Side-chain replacements in an antibody Fv modelled against a MarR family regulator

A lone tryptophan, carried on a helix, marked the site studied on the target, a MarR family transcriptional regulator. The site also took in several arginines and a largely nonpolar patch formed by helix and loop residues.

Target sequence: MAQDSIAKTDTQDHIRMWRSFLETHSTVVKYLERRMQEQHSLPLAWWDVLQQLADDPEGRLRMGDLADSVLLTRSGITRLVDRMIVAGLVAREPCPGDRRGYYAVITQLGRDTIEKVGPDHSKDAWEIFLGHITEEEADVLGKVFNRVLTASR

Starting Fv sequences: VH: QVQLVQSGAEVKKPGSSVKVSCKASGGTDDIYILNWVRQAPGQGLEWMGGILNLNGRANYAQKFQGRVTITADKSTSTAYMELSSLRSEDTAVYYCARMIIYTSEDVTDTMVWGQGTTVTVSS VL: QSVLTQPPSASGTPGQRVTISCSGSSSNIGILLVNWYQQLPGTAPKLLIYDDDERPSGVPDRFSGSKSGTSASLAISGLQSEDEADYYCAAGGDEPLTIVFGGGIKLTVL

Predicted starting complex, target first:
Amino acid sequence: MAQDSIAKTDTQDHIRMWRSFLETHSTVVKYLERRMQEQHSLPLAWWDVLQQLADDPEGRLRMGDLADSVLLTRSGITRLVDRMIVAGLVAREPCPGDRRGYYAVITQLGRDTIEKVGPDHSKDAWEIFLGHITEEEADVLGKVFNRVLTASR
Amino acid sequence: QVQLVQSGAEVKKPGSSVKVSCKASGGTDDIYILNWVRQAPGQGLEWMGGILNLNGRANYAQKFQGRVTITADKSTSTAYMELSSLRSEDTAVYYCARMIIYTSEDVTDTMVWGQGTTVTVSS
Amino acid sequence: QSVLTQPPSASGTPGQRVTISCSGSSSNIGILLVNWYQQLPGTAPKLLIYDDDERPSGVPDRFSGSKSGTSASLAISGLQSEDEADYYCAAGGDEPLTIVFGGGIKLTVL
């Protein structure tokens, strides 16, 4: 009886935390999308692509690897990248030994866009989320998220 | 709905310049290229250049490089195309056309054309 | 320099299915999205097909786009007299922010 009551309480606490996580994520993403659109007319999904490419030491990823790396792009990564190529933020390079494959490569204009947008995006991320979290809480959350992500692999 | 309204017809002498305006009503949150396309009498469509609203970068067809300047004024929602050193072969209808590159909305009209501006270059 | 080639003219009879072609290369049509424009006499061009095969609102489903290799096609089923117009294919050029138009094809409805 007591163990069943504790288990039910833990389950309700986990459900409450889970709902808070979902609501927090949705709220933060919507805020960052709105702010980036207002300040820079840049979709958050385009920022996601640029950041993934810039994080690569050579500034390039095969399309499959890019698709696996993006965090905020919901669907249609190929069409999204094609539009970024039209805008000049990304270029296409052939893959040696793979005539049907190509690399997506960040351009200098893409890097300039990161430099222009980055400070405001960081400020917005601090205001909506990071600034509300202590160092100790950030450490705990980091460990929890890493454990969950490692288990899902 | 986005509408593009262009300035009126012009008659110019060789060697002069023309500046055509294109004013948009509505639709300011998208990423788009504002293009200039011309059509000489009895000829096909010829792209001259475009300007990206995201960063103000313009690009021009090589044929017009050095003679054409495309600008935009965000405060008035108006774009401009200036073509210098006019010749008789520059006689054409000049169109502006907005090509949506990205929108968060469900939009099916991804290319909107202005009504055209006739420019006649004659002595 | 990127080039898109269209035959200068085509014809069909009412009710027929007509296919209008646009030839390019592996560096344009092979990897870039194709748009189609209709231009009725004396009017500005109008978007007919975007992103290879998508129809804008108000364009009848008898118009369809397709792409195979380095060629794009616009098909018009149930041809009508009001379809008599010039048709242009277009794709991005060799550089960002550029458009290349095909030469246009005059469709006559007999």
């Amino acid at each position: 009886m007591a163990q069943d009551s504790i288990a039910k309480t833990d389950t309700q606490d986990h459900i409450r935390m889970w709902r808070s996580f979902l609501e927090t994520h949705s709220t933060v993403v919507k805020y960052l999308e709105r702010r980036m659109q207002e300040q820079h007319s840049l979709p958050l999904a385009w920022w996601d692509v640029l950041q993934q490419l810039a994080d690569d030491p050579e500034g390039r990823l095969r399309m499959g690897d890019l698709a696996d790396s993006v965090l905020l792009t919901r669907s249609g990564i190929t069409r999204l990248v094609d539009r970024m190529i039209v805008a000049g933020l990304v270029a296409r390079e052939p893959c040696p030994g793979d005539r049907r494959g190509y690399y997506a490569v960040i351009t200098q204009l893409g890097r300039d866009t990161i430099e222009k947008v980055g400070p405001d995006h960081s400020k917005d991320a601090w205001e909506i989320f990071l600034g509300h979290i202590t160092e100790e809480e950030a450490d705990v959350l980091g460990k929890v998220f890493n454990r969950v992500l490692t288990a899902s692999r | 709905q986005v509408q593009l309204v262009q300035s009126g017809a012009e008659v110019k002498k060789p060697g002069s310049s023309v500046k055509v305006s294109c004013k948009a009503s509505g639709g300011t949150d998208d990423i788009y290229i504002l293009n200039w396309v011309r059509q000489a009498p009895g000829q096909g469509l010829e792209w001259m250049g475009g300007i990206l609203n995201l960063n103000g970068r313009a690009n021009y067809a090589q044929k017009f490089q050095g003679r054409v300047t495309i600008t935009a004024d965000k405060s008035t929602s108006t774009a401009y195309m200036e073509l210098s050193s006019l010749r008789s072969e520059d006689t054409a209808v000049y169109y502006c056309a907005r090509m949506i590159i990205y929108t968060s909305e469900d939009v099916t009209d991804t290319m909107v054309w202005g009504q055209g501006t006739t420019v006649t270059v004659s002595s | 320099q990127s080039v898109l080639t269209q035959p200068p003219s085509a014809s069909g009879t009412p009710g027929q299915r007509v296919t209008i072609s646009c030839s390019g290369s592996s560096s344009n049509i092979g990897i870039l999205l194709v748009n189609w424009y209709q231009q009725l006499p004396g009017t500005a061009p109008k978007l007919l097909i975007y992103d290879d095969d998508e129809r804008p609102s108000g364009v009848p489903d008898r118009f369809s786009g397709s792409k195979s290799g380095t060629s794009a096609s616009l098909a018009i089923s149930g041809l009508q007299s009001e379809d008599e117009a010039d048709y242009y294919c277009a794709a991005g050029g060799d550089e960002p922010l550029t458009i290349v138009f095909g030469g246009g094809i005059k469709l006559t409805v007999l």

All structures and effects described here came from a structure prediction model, and no binding was measured. Residues are numbered sequentially along each chain, without an antibody numbering scheme. Binder residues are labelled VH or VL, and all others belong to the target. Each variant was built on and compared with the reference, meaning the best design up to that point, initially the starting Fv.

(1) VH Arg57→Leu / VL Pro96→Glu changed a CDR-H2 residue lying against target Leu109 and a CDR-L3 residue resting on Gly88. Predicted affinity was lower, and the Fv could not be placed with confidence. A glutamate may have been poorly suited to the backbone carbonyls around Gly88, although the loss of the arginine could also have mattered.

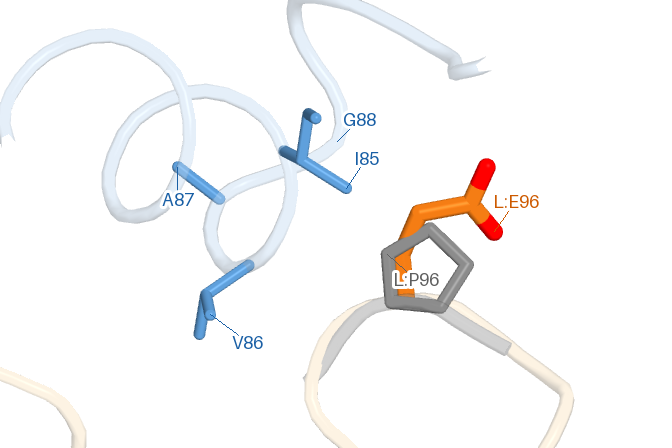
VL Pro96→Glu laid onto the reference pose near target Ile85 to Gly88, with the old side chain gray, the new one orange and target residues blue. Each close-up shows one of several predicted models, with close polar atoms joined by dashes; the text follows the consensus of the predictions, so the two can differ.

(2) In VL Ile31→Glu / VL Asp51→Lys, the isoleucine had touched Arg92 and the aspartate had formed salt bridges with Arg79 and Arg83. The variant had lower predicted affinity and no reliable binding mode. A lysine facing two arginines would exchange attraction for repulsion, which offered a plausible explanation.

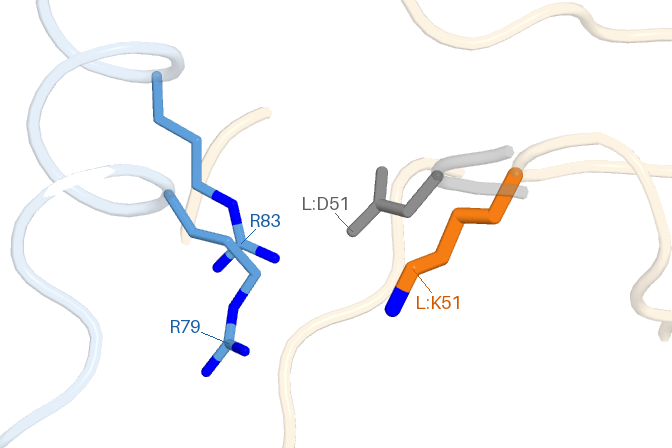
VL Asp51→Lys with target Arg79 and Arg83.

(3) VH Asp29→Leu / VL Leu97→Asp altered two residues with backbone hydrogen bonds, the first to Gln37 and the second to Val86. The VL leucine had also leaned on Ala87. Predicted affinity fell, and no dependable complex emerged. Backbone bonds can survive a side-chain replacement, so the cost may have come from putting a charge beside nonpolar residues.

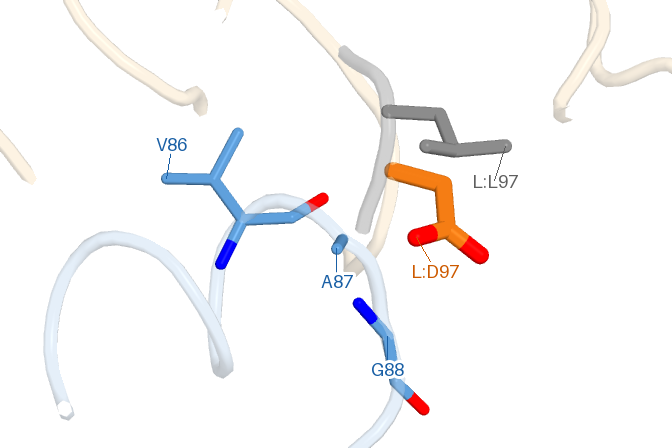
VL Leu97→Asp with target Val86, Ala87 and Gly88.

(4) VH Tyr102→Val / VL Ile31→Gln replaced the CDR-H3 ring that lay on Pro43 and Trp46, along with the CDR-L1 contact to Arg92. Affinity was predicted to be lower, with the pose uncertain. Valine probably could not cover the proline and tryptophan rings as tyrosine had, but its effect was not separated from that of the glutamine.

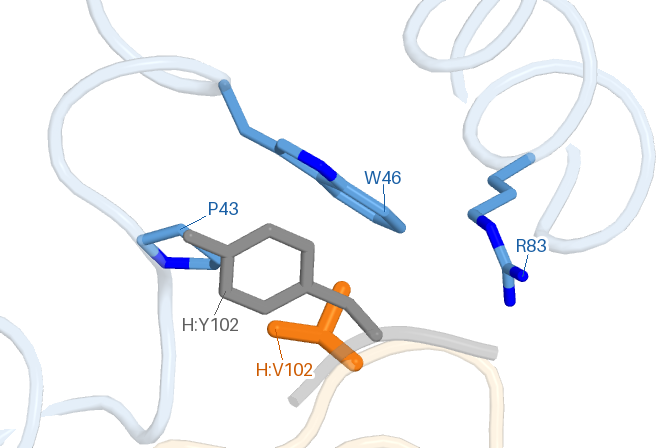
VH Tyr102→Val with target Pro43, Trp46 and Arg83.

(5) VH Leu54→Tyr / VL Leu33→Lys involved one leucine seated against Ser41 and Leu42 and another that only grazed Asp82. The pair lowered predicted affinity. The modelled complex was too uncertain to show whether the lysine reached Asp82, and the tyrosine may have been too bulky beside the target loop.

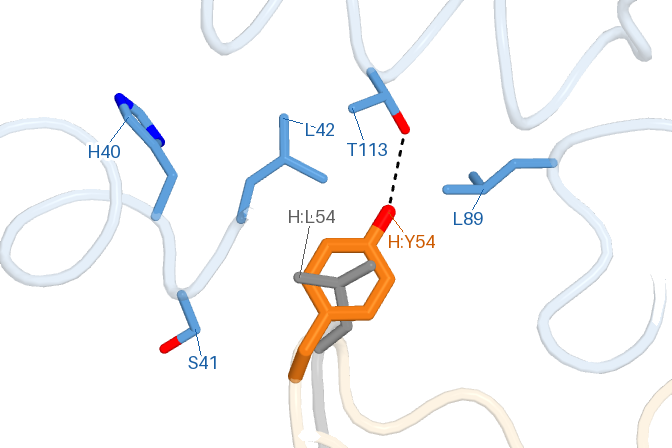
VH Leu54→Tyr with target His40, Ser41, Leu42, Leu89 and Thr113.

(6) Before VH Leu52→Val / VH Ile101→Glu, the leucine had contacted Ala87, while the isoleucine had lain against Trp46 and Arg83 and made a backbone hydrogen bond to the latter. Predicted affinity dropped, and no trustworthy pose was obtained. Although glutamate can pair with arginine, it was probably a poor substitute for a nonpolar group next to Trp46.

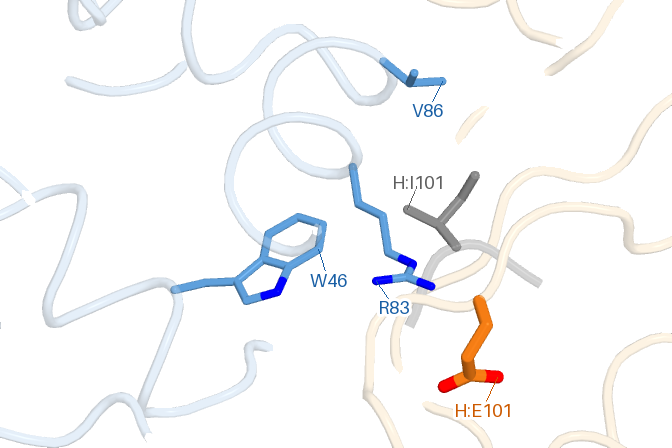
VH Ile101→Glu with target Trp46, Arg83 and Val86.

(7) VH Ile33→Phe / VH Leu54→Phe enlarged a residue at the edge of Val86 and the one against Ser41 and Leu42. The result was lower predicted affinity, without a well-defined complex. As in variant 5, a rigid ring at VH position 54 may have fitted badly, though the other phenylalanine could equally have crowded the neighbouring loops.

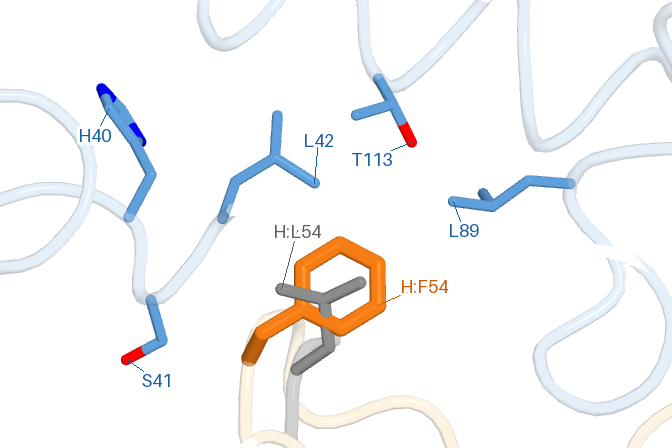
VH Leu54→Phe with target His40, Ser41, Leu42, Leu89 and Thr113.

(8) VH Asp106→Glu / VL Asp94→Ser changed two residues with no persistent target contact. Predicted affinity was essentially unchanged, and the reference was retained. Neither new side chain engaged the target. Elsewhere, VH Ile101 gained contact with Val86 but lost its hydrogen bond to Arg83, VL Leu33 settled on Asp82, and VH Leu54 left Leu42. These adjustments may have offset one another.

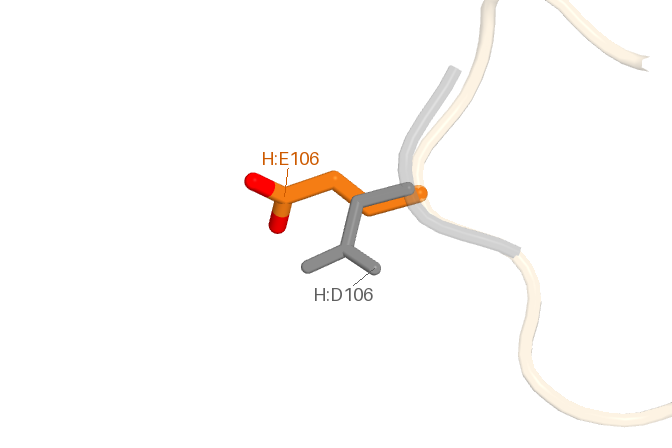
VH Asp106→Glu, with no target residue near enough to be drawn.

(9) VH Leu52→Arg / VH Leu54→Glu put charges in place of the CDR-H2 leucines touching Ala87 and the Ser41–Leu42 loop, respectively. Predicted affinity was lower, and the placement of the Fv was unresolved. Removing both nonpolar side chains together may have left this CDR badly matched to the surface beneath it.

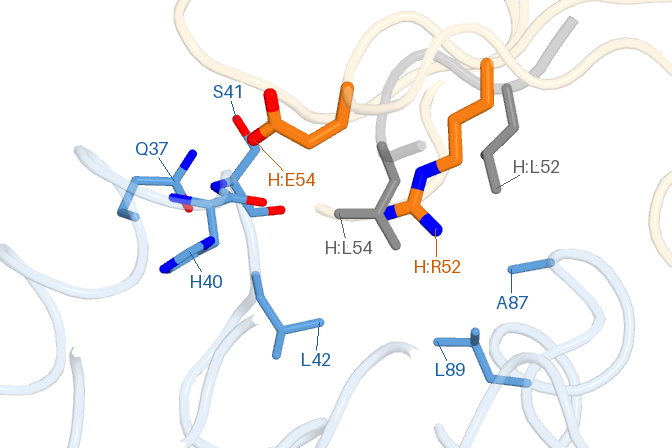
VH Leu52→Arg / VH Leu54→Glu laid onto the reference pose, with target Gln37, His40, Ser41, Leu42, Ala87 and Leu89.

(10) VL Asp51→Trp / VL Pro96→Tyr introduced aromatic rings where the aspartate had paired with Arg79 and Arg83 and the proline had met Gly88. Predicted affinity declined, and no contacts could be assigned reliably. The loss of the salt bridges, of the compact proline, or of both would fit this result as well as variants 1 and 2.

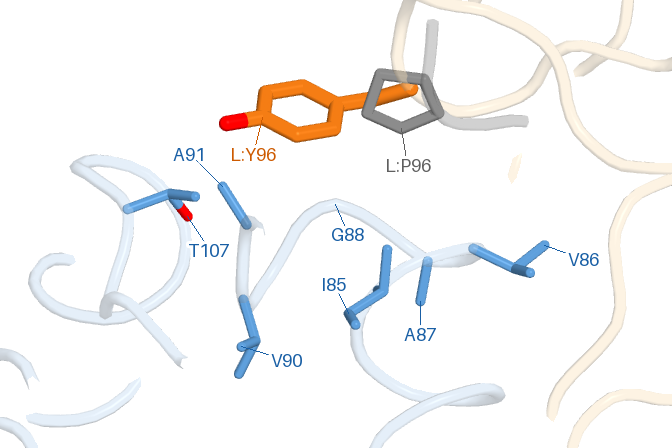
VL Pro96→Tyr with target Ile85 to Gly88, Val90, Ala91 and Thr107.

(11) VH Asp30→Gly / VH Leu52→Arg replaced an aspartate lacking any stable contact and the leucine on Ala87. Predicted affinity was higher, and this variant became the reference. The arginine hydrogen-bonded to the backbone of Ala87, and the pose shifted. VH Leu54 moved from Leu42 to Leu89, VH Asn55 reached target Leu109 and VH Ile101 reached Val86, while VH Asp29 lost its bond to Gln37 and VH Ile31 left Pro43. Because the same arginine appeared in variant 9, the gain may have depended on keeping VH Leu54 or on the flexibility of the glycine.

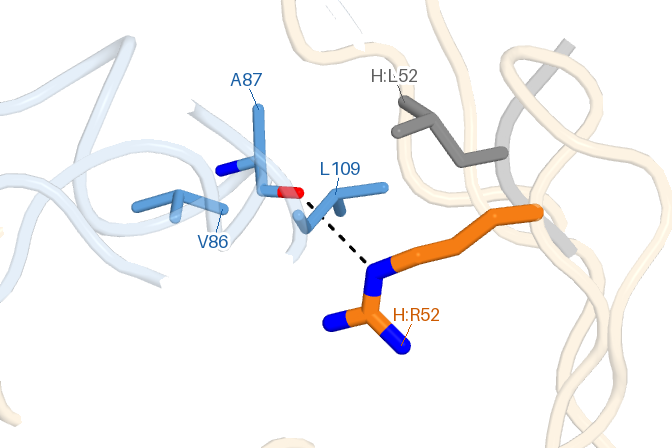
VH Leu52→Arg with target Val86, Ala87 and Leu109.

(12) VH Asn55→Trp / VL Leu97→Ser changed residues that now rested on target Leu109 and Gly88, respectively. Affinity was predicted to be lower. The tryptophan nevertheless contacted His40, Thr113, Lys116 and Val117, with a hydrogen bond to Thr113, and the serine bonded to the backbone of Val86 and Ala87. VH Arg52 and VH Arg57 both met target Leu109, and the latter paired with Asp112, but VH Arg52 lost its bond to Ala87. With so much gained, the contacts did not readily explain the outcome.

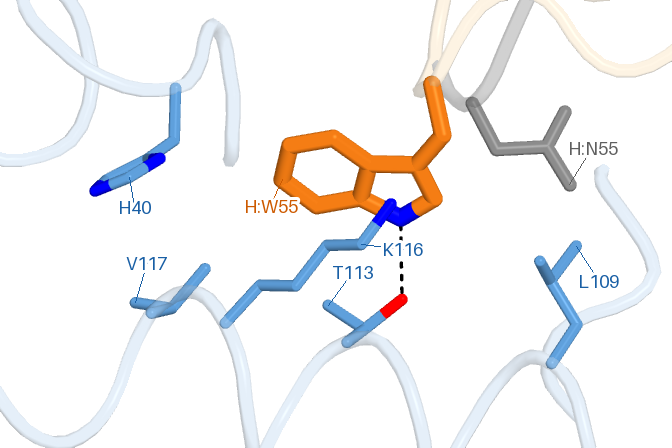
VH Asn55→Trp with target His40, Leu109, Thr113, Lys116 and Val117.

(13) VH Asp29→Pro / VH Asp109→Leu removed two aspartates, neither in lasting contact with the target. Predicted affinity rose, and both replacements passed into the new reference. The proline merely brushed Ser41, whereas the CDR-H3 leucine lay against Arg83 and Val86. VH Val107 gained a backbone hydrogen bond to Arg83 and VL Asp53 a salt bridge to Arg79, although VL Lys67 came near the like charge of Arg92. Covering Val86 and the aliphatic stem of Arg83 was a likely benefit, and the proline may also have steadied CDR-H1.

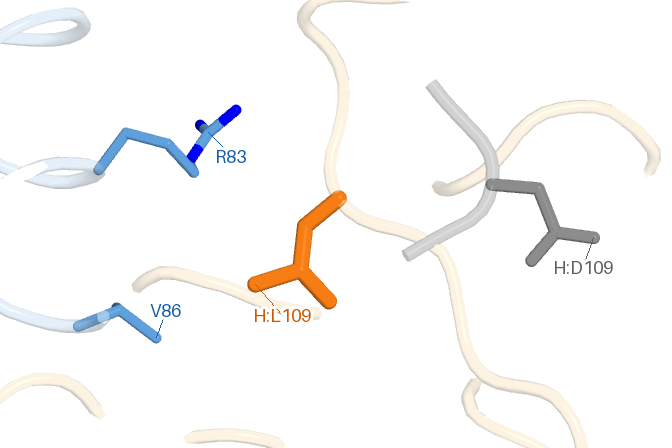
VH Asp109→Leu with target Arg83 and Val86, the previous binder laid onto the new pose.

(14) In VH Ile31→Met / VL Glu54→Trp, the isoleucine had nestled against Ser41, Leu42 and Trp46, and the glutamate had lain along Arg79 in a salt bridge. Predicted affinity was far lower, and the model found no convincing pose. Losing a charge pair while trading a branched side chain for a more flexible one may have loosened two parts of the interface at once.

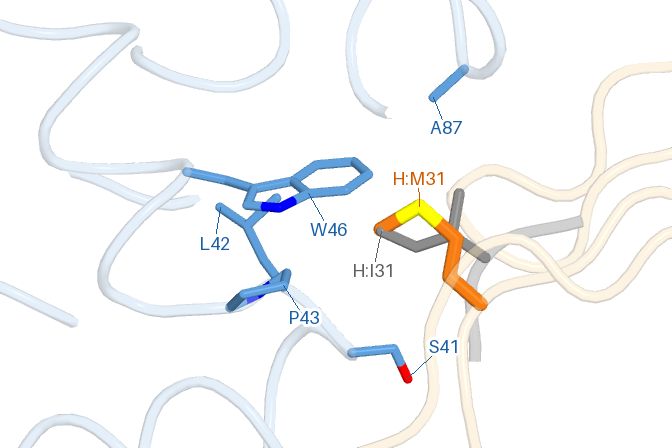
VH Ile31→Met with target Ser41, Leu42, Pro43, Trp46 and Ala87.

(15) VH Pro29→Lys / VH Met99→Lys altered residues in only glancing contact with Ser41 and Val86, respectively. Predicted affinity fell sharply, leaving the binding mode undetermined. Such slight contacts did not account for the size of the drop. A charge at the base of CDR-H3 may have disturbed that loop, or added positive charge may have been unfavorable near an arginine-rich site.

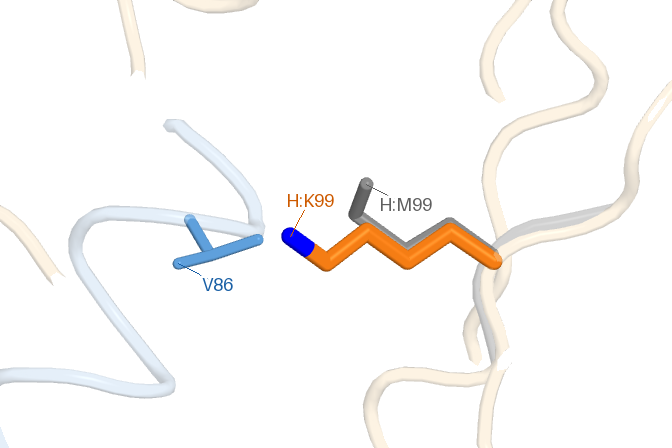
VH Met99→Lys with target Val86.

(16) VH Arg52→Leu / VH Asn55→Leu restored the starting residue where arginine had been bonding to the backbone of Val86 and Ala87, and replaced the asparagine on target Leu109. Predicted affinity was far higher, making this variant the reference. VH Leu52 only skimmed Ala87 and Leu89, but VH Leu55 fitted against target Leu109, Asp112 and Lys116. VH Arg57 gained contact with target Leu109, and VL Pro96 with Gly88 and Thr107. The links from VH Ser104 to Gln37, VH Val107 to Arg83 and VL Asp53 to Arg79 were lost. Better nonpolar packing along the target helix probably outweighed those losses, though neither replacement was tested alone.

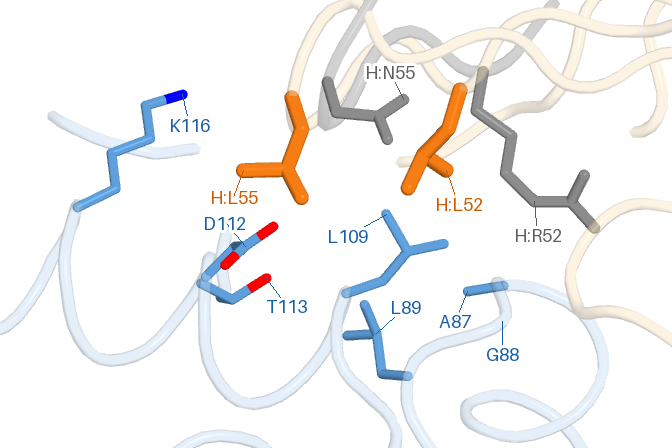
VH Arg52→Leu / VH Asn55→Leu with target Ala87 to Leu89, Leu109, Asp112, Thr113 and Lys116.

(17) VH Arg57→Asn / VH Val107→Trp replaced an arginine that touched target Leu109 and paired with Asp112, and a valine at the fringe of Arg83. The variant showed lower predicted affinity. The asparagine stayed on target Leu109 and the tryptophan reached Leu80, but the salt bridge was gone, and the added aromatic contact apparently did not compensate.

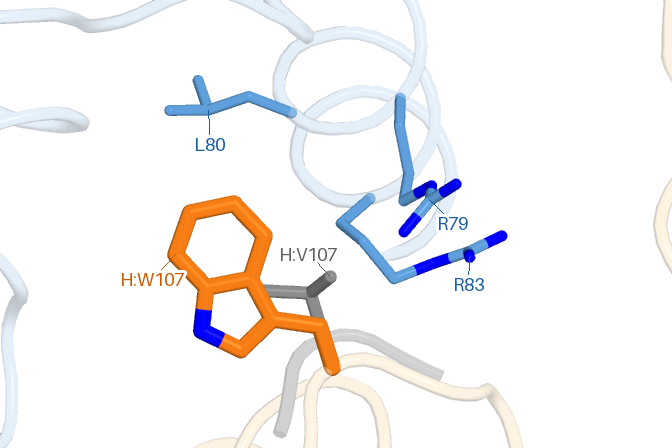
VH Val107→Trp with target Arg79, Leu80 and Arg83.

Variant 16 was the best design overall, with a confidently modelled interface and far higher predicted affinity than the starting Fv. It carried VH Asp29→Pro / VH Asp30→Gly / VH Asn55→Leu / VH Asp109→Leu, with VL unchanged.

Final Fv sequences: VH: QVQLVQSGAEVKKPGSSVKVSCKASGGTPGIYILNWVRQAPGQGLEWMGGILNLLGRANYAQKFQGRVTITADKSTSTAYMELSSLRSEDTAVYYCARMIIYTSEDVTLTMVWGQGTTVTVSS VL: QSVLTQPPSASGTPGQRVTISCSGSSSNIGILLVNWYQQLPGTAPKLLIYDDDERPSGVPDRFSGSKSGTSASLAISGLQSEDEADYYCAAGGDEPLTIVFGGGIKLTVL

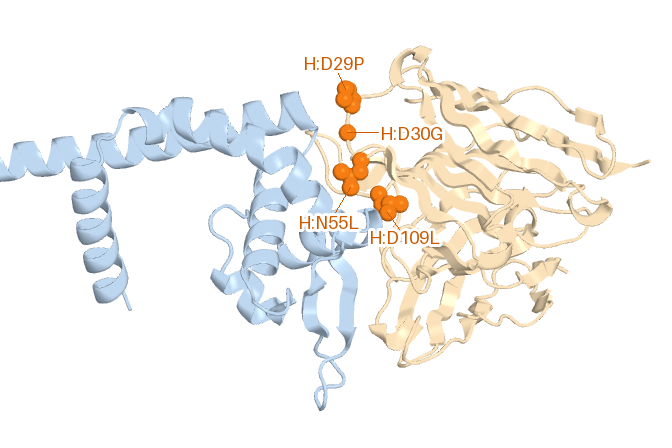
The whole final complex, with the target pale blue, the binder pale orange and the side chains that differ from the start shown as orange spheres.

Taken together, the predictions favored a mainly nonpolar binding surface with a few complementary charges, although paired replacements left each single-position preference an inference. Target Trp46 was covered by the branched VH Ile31 and the aromatic VH Tyr102, and Arg83 and Val86 by the aliphatic VH Ile101 and VH Leu109. Leucines at VH positions 54 and 55 suited the patch around target Leu89, Leu109 and Lys116. The compact VL Pro96 sat on Gly88 and Thr107, while VL Ile31, VL Leu33 and VL Leu97 added packing against target Pro94, Asp82 and Leu109, respectively. The favored charges were a base at VH position 57 facing Asp112 and an acid at VL position 51 facing Arg83, despite the nearby Asp82. The predictions argued against removing those charges, introducing charge at VH positions 54, 99 and 101 or VL positions 96 and 97, and placing bulky aromatic rings at VH positions 54 and 55, even where a ring added contacts.